# Reading a minibinder's interface with ribosomal protein uS7

A phenylalanine sits on a helix near the C-terminus of small ribosomal subunit protein uS7 from Lactobacillaceae, with a methionine and a tyrosine nearby. This protein is our target, and a 65-residue minibinder is modelled against that patch.

Target sequence: MPRKGHVQKAEVIPDPMYNSKLVTSLINRLMIDGKRGTASKIIYSAFDLIKEETGNNPVEVFEKAMENVMPVLEVKARRVGGSNYQVPIEVRPDRRTTLALRWIAQYSRSRGEHTMTERLAREIMDAANETGASVKKREDTHKMADANRAFAHYRW

Starting binder: GLEEEAMKLREELEKKYPNPKEVAFQIADKAKELKKEGKEDEAKELIKLFFKVSQEVYAKEAAEE

In silico complex, binder last:
Amino acid sequence: MPRKGHVQKAEVIPDPMYNSKLVTSLINRLMIDGKRGTASKIIYSAFDLIKEETGNNPVEVFEKAMENVMPVLEVKARRVGGSNYQVPIEVRPDRRTTLALRWIAQYSRSRGEHTMTERLAREIMDAANETGASVKKREDTHKMADANRAFAHYRW
Amino acid sequence: GLEEEAMKLREELEKKYPNPKEVAFQIADKAKELKKEGKEDEAKELIKLFFKVSQEVYAKEAAEE
């Protein structure tokens, strides 16, 4: 079997500053055009701002934010009786992490603060306090799944 | 009929709630209320509408990814 046909699972190496796989995963999510150094500077500067503003360990704040953004339910499009429906499914643990990182990055980029450092820090702090657009996305995702579950036997 | 009333409700909700997810949530809430009141046929019509609106929301989000 040729070397290129060998499928390797990507291992996430903990980041050098905080020894956190989640921080590495956030760096990977924010990286543009392979510019790891730029993404790292943004994240570490955001964490410095979090420490300055809250007085707390920024990795712990980020971990709380992730906990609050990770969904447990979502909908998946399925064909039922010739029609397309949104069917509730449980989110696998690895996908929970992926979705939460995606939403934190996406909604940070959508914020109005001047720099990406500020936007990321504010989104993380908001999420840790159970507010902000990322947490709202989790809530809406769960609401959609719950409503589709409640009406499941009306499908045809 | 019931379909016309459901469509009228959707139009009113869309004026009030620019976010289509909120429109879907409001339809679901009204359908649940109608079920509690024993108005099953009215509830079923709103549930059909909820499925249609929720599919539209999902399709829009998939296109934005």
């Amino acid at each position: 079997m040729p070397r290129k046909g060998h499928v390797q699972k990507a291992e996430v190496i903990p980041d050098p500053m905080y020894n956190s796989k989640l921080v590495t995963s956030l760096i990977n999510r924010l990286m543009i055009d392979g510019k790891r150094g730029t993404a790292s500077k943004i994240i570490y500067s955001a964490f410095d701002l979090i420490k300055e503003e809250t007085g707390n360990n920024p990795v712990e704040v980020f971990e709380k934010a992730m906990e609050n953004v990770m969904p447990v339910l979502e909908v998946k499009a399925r064909r039922v009786g010739g029609s397309n429906y949104q069917v509730p499914i449980e989110v696998r643990p690895d996908r929970r992490t992926t979705l939460a990182l995606r939403w934190i990055a996406q909604y940070s980029r959508s914020r109005g603060e001047h720099t990406m450092t500020e936007r990321l820090a504010r989104e993380i702090m908001d999420a840790a306090n159970e507010t902000g657009a990322s947490v709202k996305k989790r809530e809406d995702t769960h609401k959609m799944a719950d409503a589709n579950r409640a009406f499941a036997h009306y499908r045809w | 009929g019931l379909e016309e009333e459901a469509m009228k409700l959707r139009e009113e909700l869309e004026k009030k709630y620019p976010n289509p997810k909120e429109v879907a949530f409001q339809i679901a809430d009204k359908a649940k209320e109608l079920k509690k009141e024993g108005k099953e046929d009215e509830a079923k019509e709103l549930i059909k509408l909820f499925f249609k609106v929720s599919q539209e929301v999902y399709a829009k989000e998939a296109a934005e990814e």

The phenylalanine is target F151, and the binder faces it with its second and third helices. Every structure and effect described here is computed, and none is measured. Each trial makes one substitution in the parent, meaning the best design so far.

## 1. F to L at position 50

Before I order F to L at position 50, tell me: does it hurt binding? Yes, predicted binding suffers.

Binder F50, on helix 3, rests against target M144, A147, N148 and F151. With leucine, the binder cannot be placed reliably. Leucine is still hydrophobic, but probably too small to cover this stretch as the ring does. The parent keeps F50.

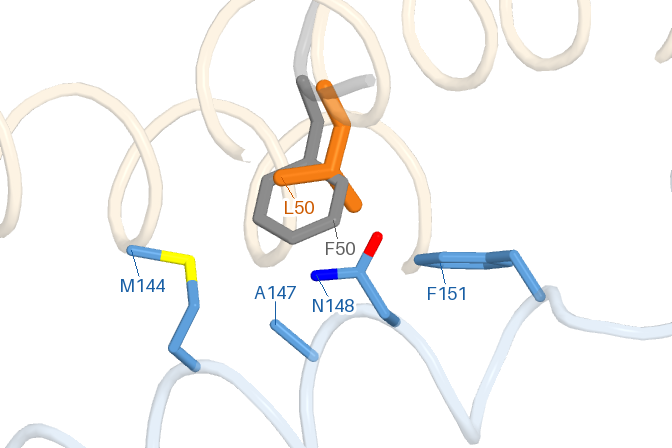
F to L at position 50, with the old side chain in gray, the new one in orange and target M144, A147, N148 and F151 in blue. Dashes in these pictures mark polar contacts in a single prediction; the discussion ignores those that don't recur across predictions.

## 2. I to E at position 47

Is I to E at position 47 a gain or a loss, in your view? A loss, by the prediction.

Binder I47, on helix 3, nestles against the rings of target F151 and Y154. The glutamate variant has no dependable modelled complex, plausibly because burying a charge against those rings is costly. I47 stays.

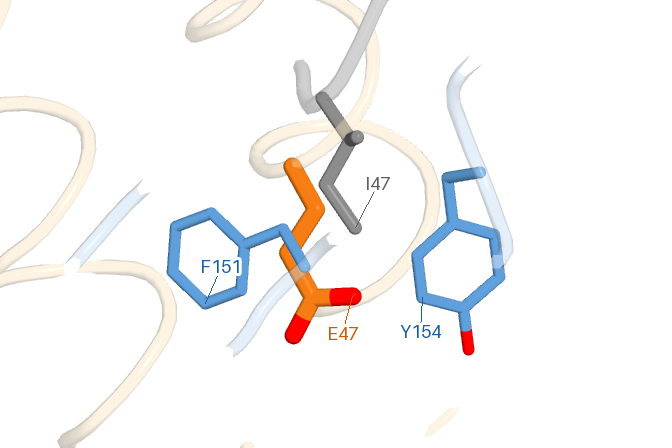
I to E at position 47, beside target F151 and Y154.

## 3. E to R at position 61

After E to R at position 61, does the binder attach better than before? No, it is predicted to attach far less well.

Binder E61, late in helix 3, forms a salt bridge with target K137. Arginine reverses the charge, and the binder's placement becomes uncertain. An attraction has likely turned into a repulsion, and the substitution is dropped.

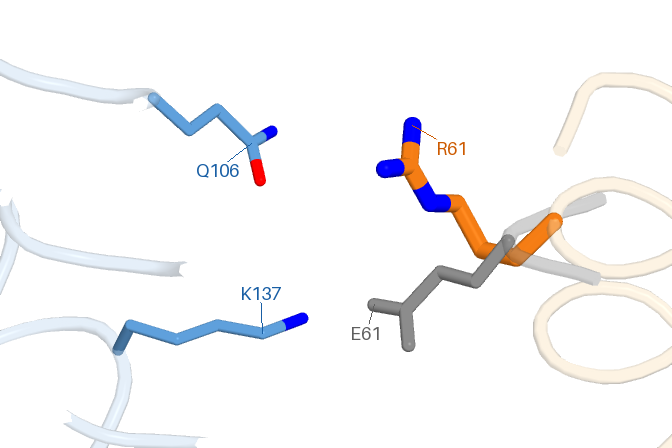
E to R at position 61, laid onto the parent's pose, with target Q106 and K137.

## 4. A to E at position 63

How would you summarise the consequence of A to E at position 63? Essentially unaltered binding is predicted.

Near the end of binder helix 3, neither alanine nor glutamate keeps up any contact with the target, which may be why the added charge matters so little. The parent is unchanged.

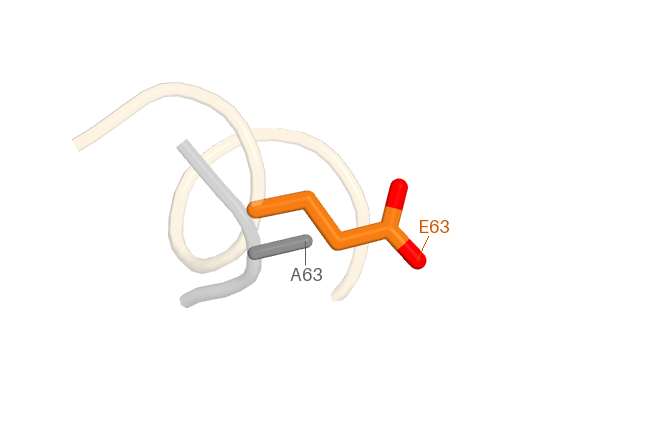
A to E at position 63, with no target residue near enough to draw.

## 5. I to Y at position 47

What outcome do you expect from I to Y at position 47? Binding is predicted to be impaired relative to the parent.

Tyrosine keeps isoleucine's contacts with target F151 and Y154 and also reaches A150. However, binder A28 and K32 both lose touch with F151. The bulkier ring may gain its own contact at the expense of helix 2, and it is not kept.

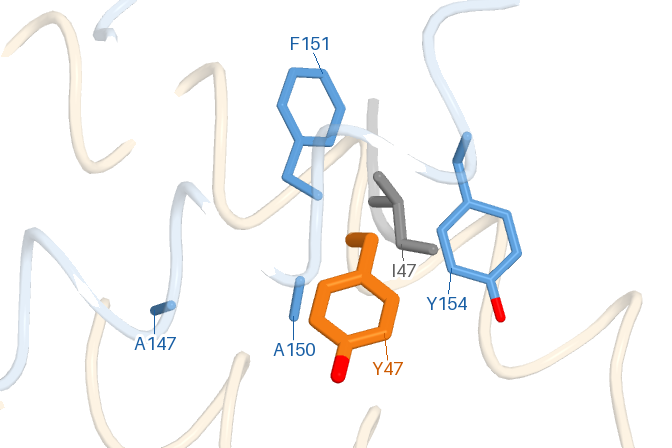
I to Y at position 47, among target A147, A150, F151 and Y154.

## 6. K to L at position 35

Does K to L at position 35 affect how the binder binds? It seems to: predicted binding improves greatly.

On binder helix 2, both side chains lie against target Y154. Leucine probably suits the ring better because it offers a hydrophobic surface with no charge to keep hydrated. Elsewhere, a backbone hydrogen bond appears between binder S54 and target Q86, while binder E40 loses its hydrogen bond to Y154. This variant becomes the parent.

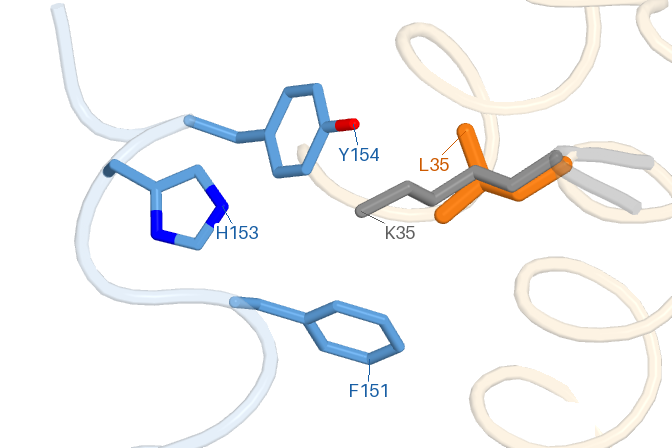
K to L at position 35, near target F151, H153 and Y154.

## 7. F to N at position 25

Before F to N at position 25 goes on the order sheet, does it hurt binding? Yes, predicted binding suffers badly.

Binder F25, on helix 2, spreads across target D140, K143 and M144. Small, polar asparagine is unlikely to cover the methionine and the carbon portions of its charged neighbours, and no trustworthy arrangement of the complex emerges. F25 stays.

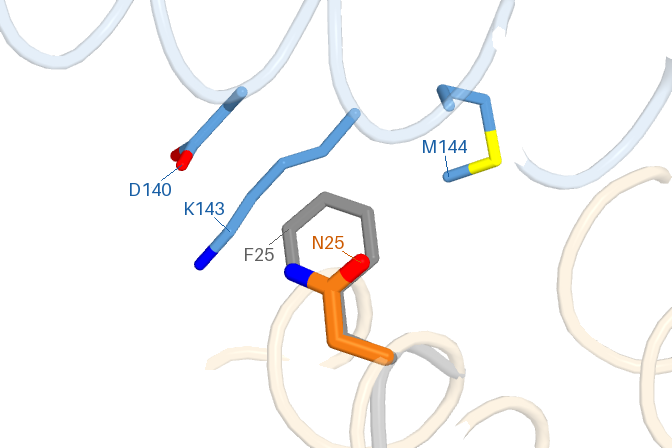
F to N at position 25, laid onto the parent's pose, with target D140, K143 and M144.

## 8. F to V at position 25

Would you call F to V at position 25 a gain or a loss? Seemingly a loss, as modelled.

Valine touches only target K143, giving up D140 and M144. Binder F50 and S54 also lose M144, and binder Y58 loses target Q86. Binder K21 now meets M144, and binder E22 pairs with target K136 while coming close to the like-charged D140. Hydrophobic character alone appears insufficient without the ring's reach, and the parent stands.

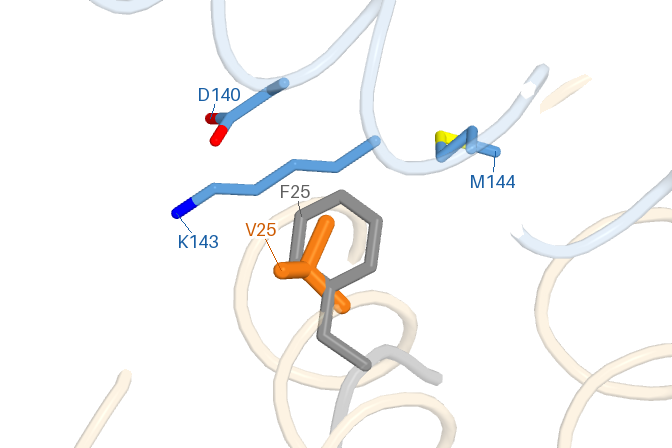
F to V at position 25, facing target D140, K143 and M144.

## 9. F to H at position 51

Could you say whether the binder attaches better after F to H at position 51? It is expected to attach less well.

Binder F51, on helix 3, leans on target F151 and R155. Histidine instead meets target Y85 and hydrogen bonds to the backbone of Y154. Target Q86 gains a hydrogen bond with binder Q55 and loses the one with S54. The new polar contacts apparently do not repay the lost packing, so F51 remains.

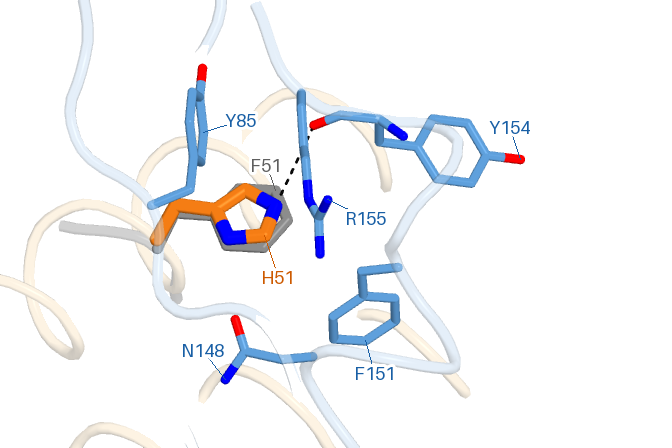
F to H at position 51, with target Y85, N148, F151, Y154 and R155.

## 10. E to K at position 61

How would you sum up E to K at position 61? Reduced binding is the prediction.

The salt bridge to target K137 gives way to two neighbouring positive charges, and the backbone hydrogen bond between binder S54 and target Q86 disappears. Together with the arginine result, this suggests that the sign of the charge matters here. E61 is retained.

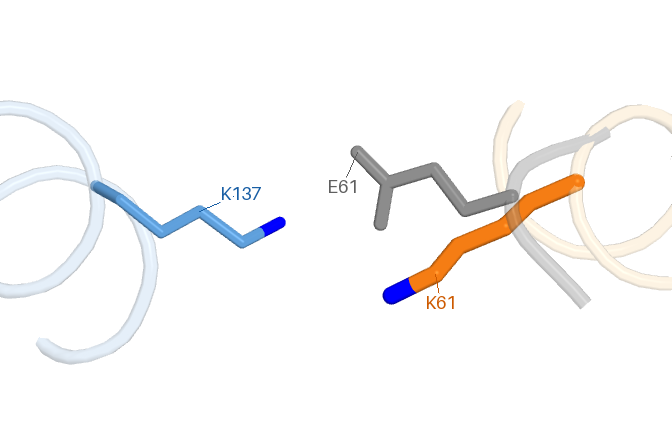
E to K at position 61, next to target K137.

## 11. A to F at position 31

Relative to the parent, what do you expect of A to F at position 31? Computed binding is severely impaired.

In the parent, binder A31 on helix 2 sits against target F151. With phenylalanine, the binder finds no convincing position. A space that suits a methyl group probably cannot hold a whole ring. The alanine stays.

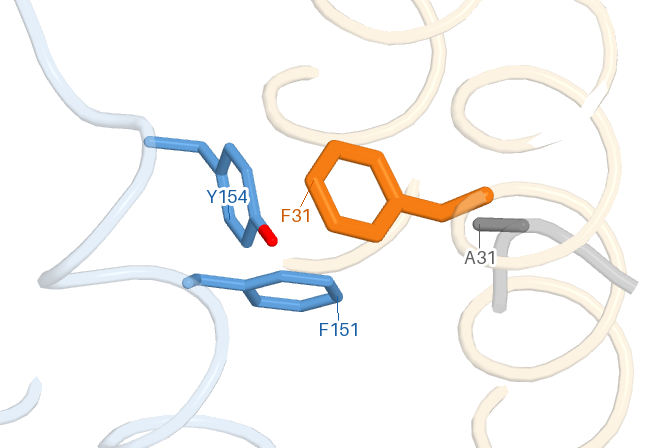
A to F at position 31, beside target F151 and Y154.

## 12. Q to Y at position 55

Tell me, does Q to Y at position 55 affect binding? It doesn't appear to in the prediction.

Binder Q55, on helix 3, only grazes target N84 and Q86. Tyrosine settles more fully against N84, while the backbone hydrogen bond between binder S54 and Q86 is lost. These changes may cancel, or both may be minor. The parent keeps Q55.

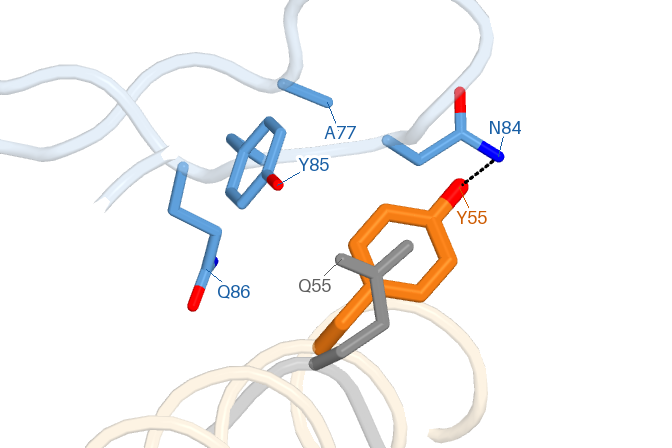
Q to Y at position 55, with target A77, N84, Y85 and Q86.

## 13. I to L at position 47

If I order I to L at position 47, will it hurt binding? Yes, modelled binding suffers.

Leucine still contacts target F151 and Y154, but binder A28 and F50 lose F151. Binder S54 trades its contact with target M144 for a hydrogen bond to N148. Since leucine and isoleucine are the same size, branching probably determines how well the neighbours fit. I47 stays.

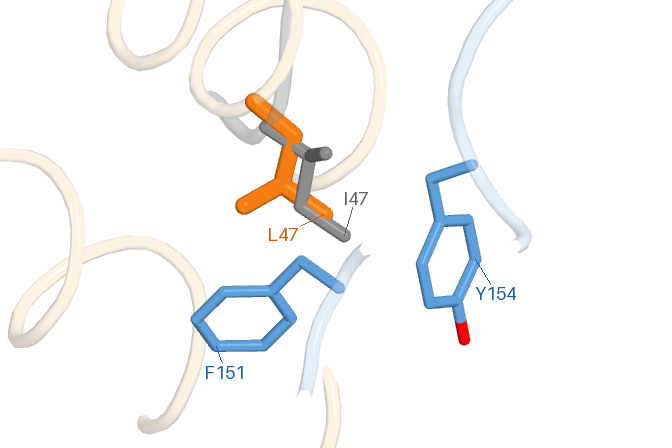
I to L at position 47, against target F151 and Y154.

## 14. K to T at position 32

Is K to T at position 32 a gain or a loss? Seemingly neither; the prediction is a wash.

Binder K32, on helix 2, lies along target F151, whereas the shorter threonine merely brushes it. This particular contact seems to contribute little, and the parent carries on with K32.

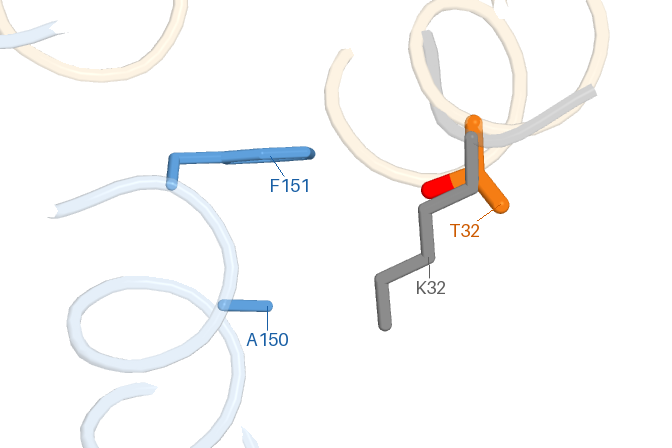
K to T at position 32, near target A150 and F151.

## 15. E to K at position 45

Does the binder attach better after E to K at position 45? No, it is predicted to attach about as before.

Neither residue at this helix 3 position has a lasting contact with the target. The backbone hydrogen bond between binder S54 and target Q86 disappears without evident cost, suggesting that it is dispensable. The substitution is not carried forward.

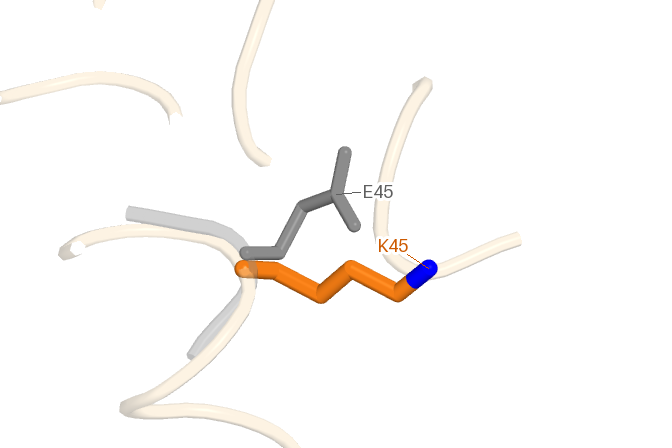
E to K at position 45, with no target residue close enough to show.

## 16. N to D at position 19

How would you summarise the effect of N to D at position 19? Enhanced binding is predicted.

Binder N19, in a loop, makes no consistent contact with the target. Aspartate lies near target D140, a pairing of like charges that would ordinarily be unfavorable, so the contacts do not explain the gain. The substitution is kept.

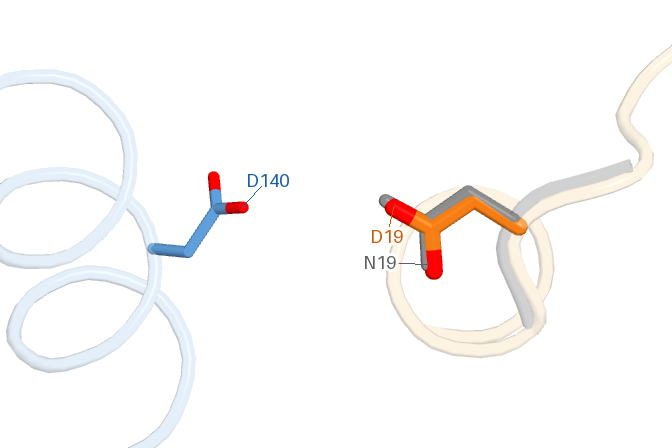
N to D at position 19, near target D140.

## What this target wants from a binder

The best design combines K to L at position 35 with N to D at position 19, and its predicted binding is far better than that of the starting binder.

Final sequence: GLEEEAMKLREELEKKYPDPKEVAFQIADKAKELLKEGKEDEAKELIKLFFKVSQEVYAKEAAEE

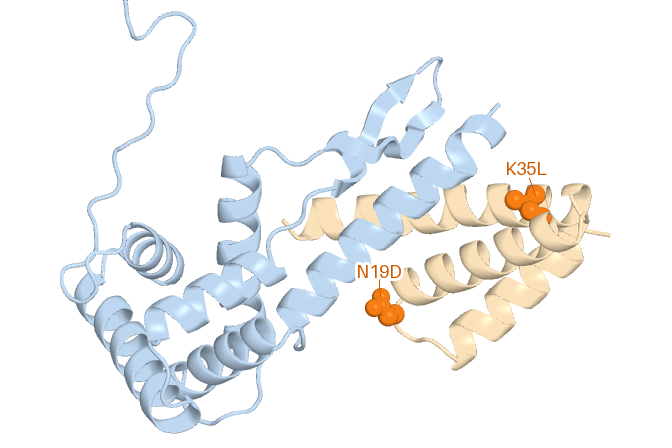
The whole final complex, with the target in pale blue, the binder in pale orange and the side chains that differ from the start, D19 and L35, as orange spheres.

The predictions favor a closely fitted hydrophobic surface along target M144, F151 and Y154. On the binder, that means phenylalanine at positions 25, 50 and 51, where every smaller or more polar replacement tried fares worse. It also means leucine at 35 against target Y154, isoleucine at 47 and a small residue such as alanine at 31.

Among charged positions, they favor binder glutamate at 61 opposite target K137 and, for reasons that remain unclear, aspartate at 19. Binder positions 32, 45, 55 and 63 each tolerate the one substitution tried.

The predictions argue against a positive charge at binder position 61, a negative charge at 47, and extra bulk at 31 or 47. Around target F151 they favor preserving shape as well as chemistry, since even exchanging isoleucine for leucine disturbs the neighbours' modelled contacts.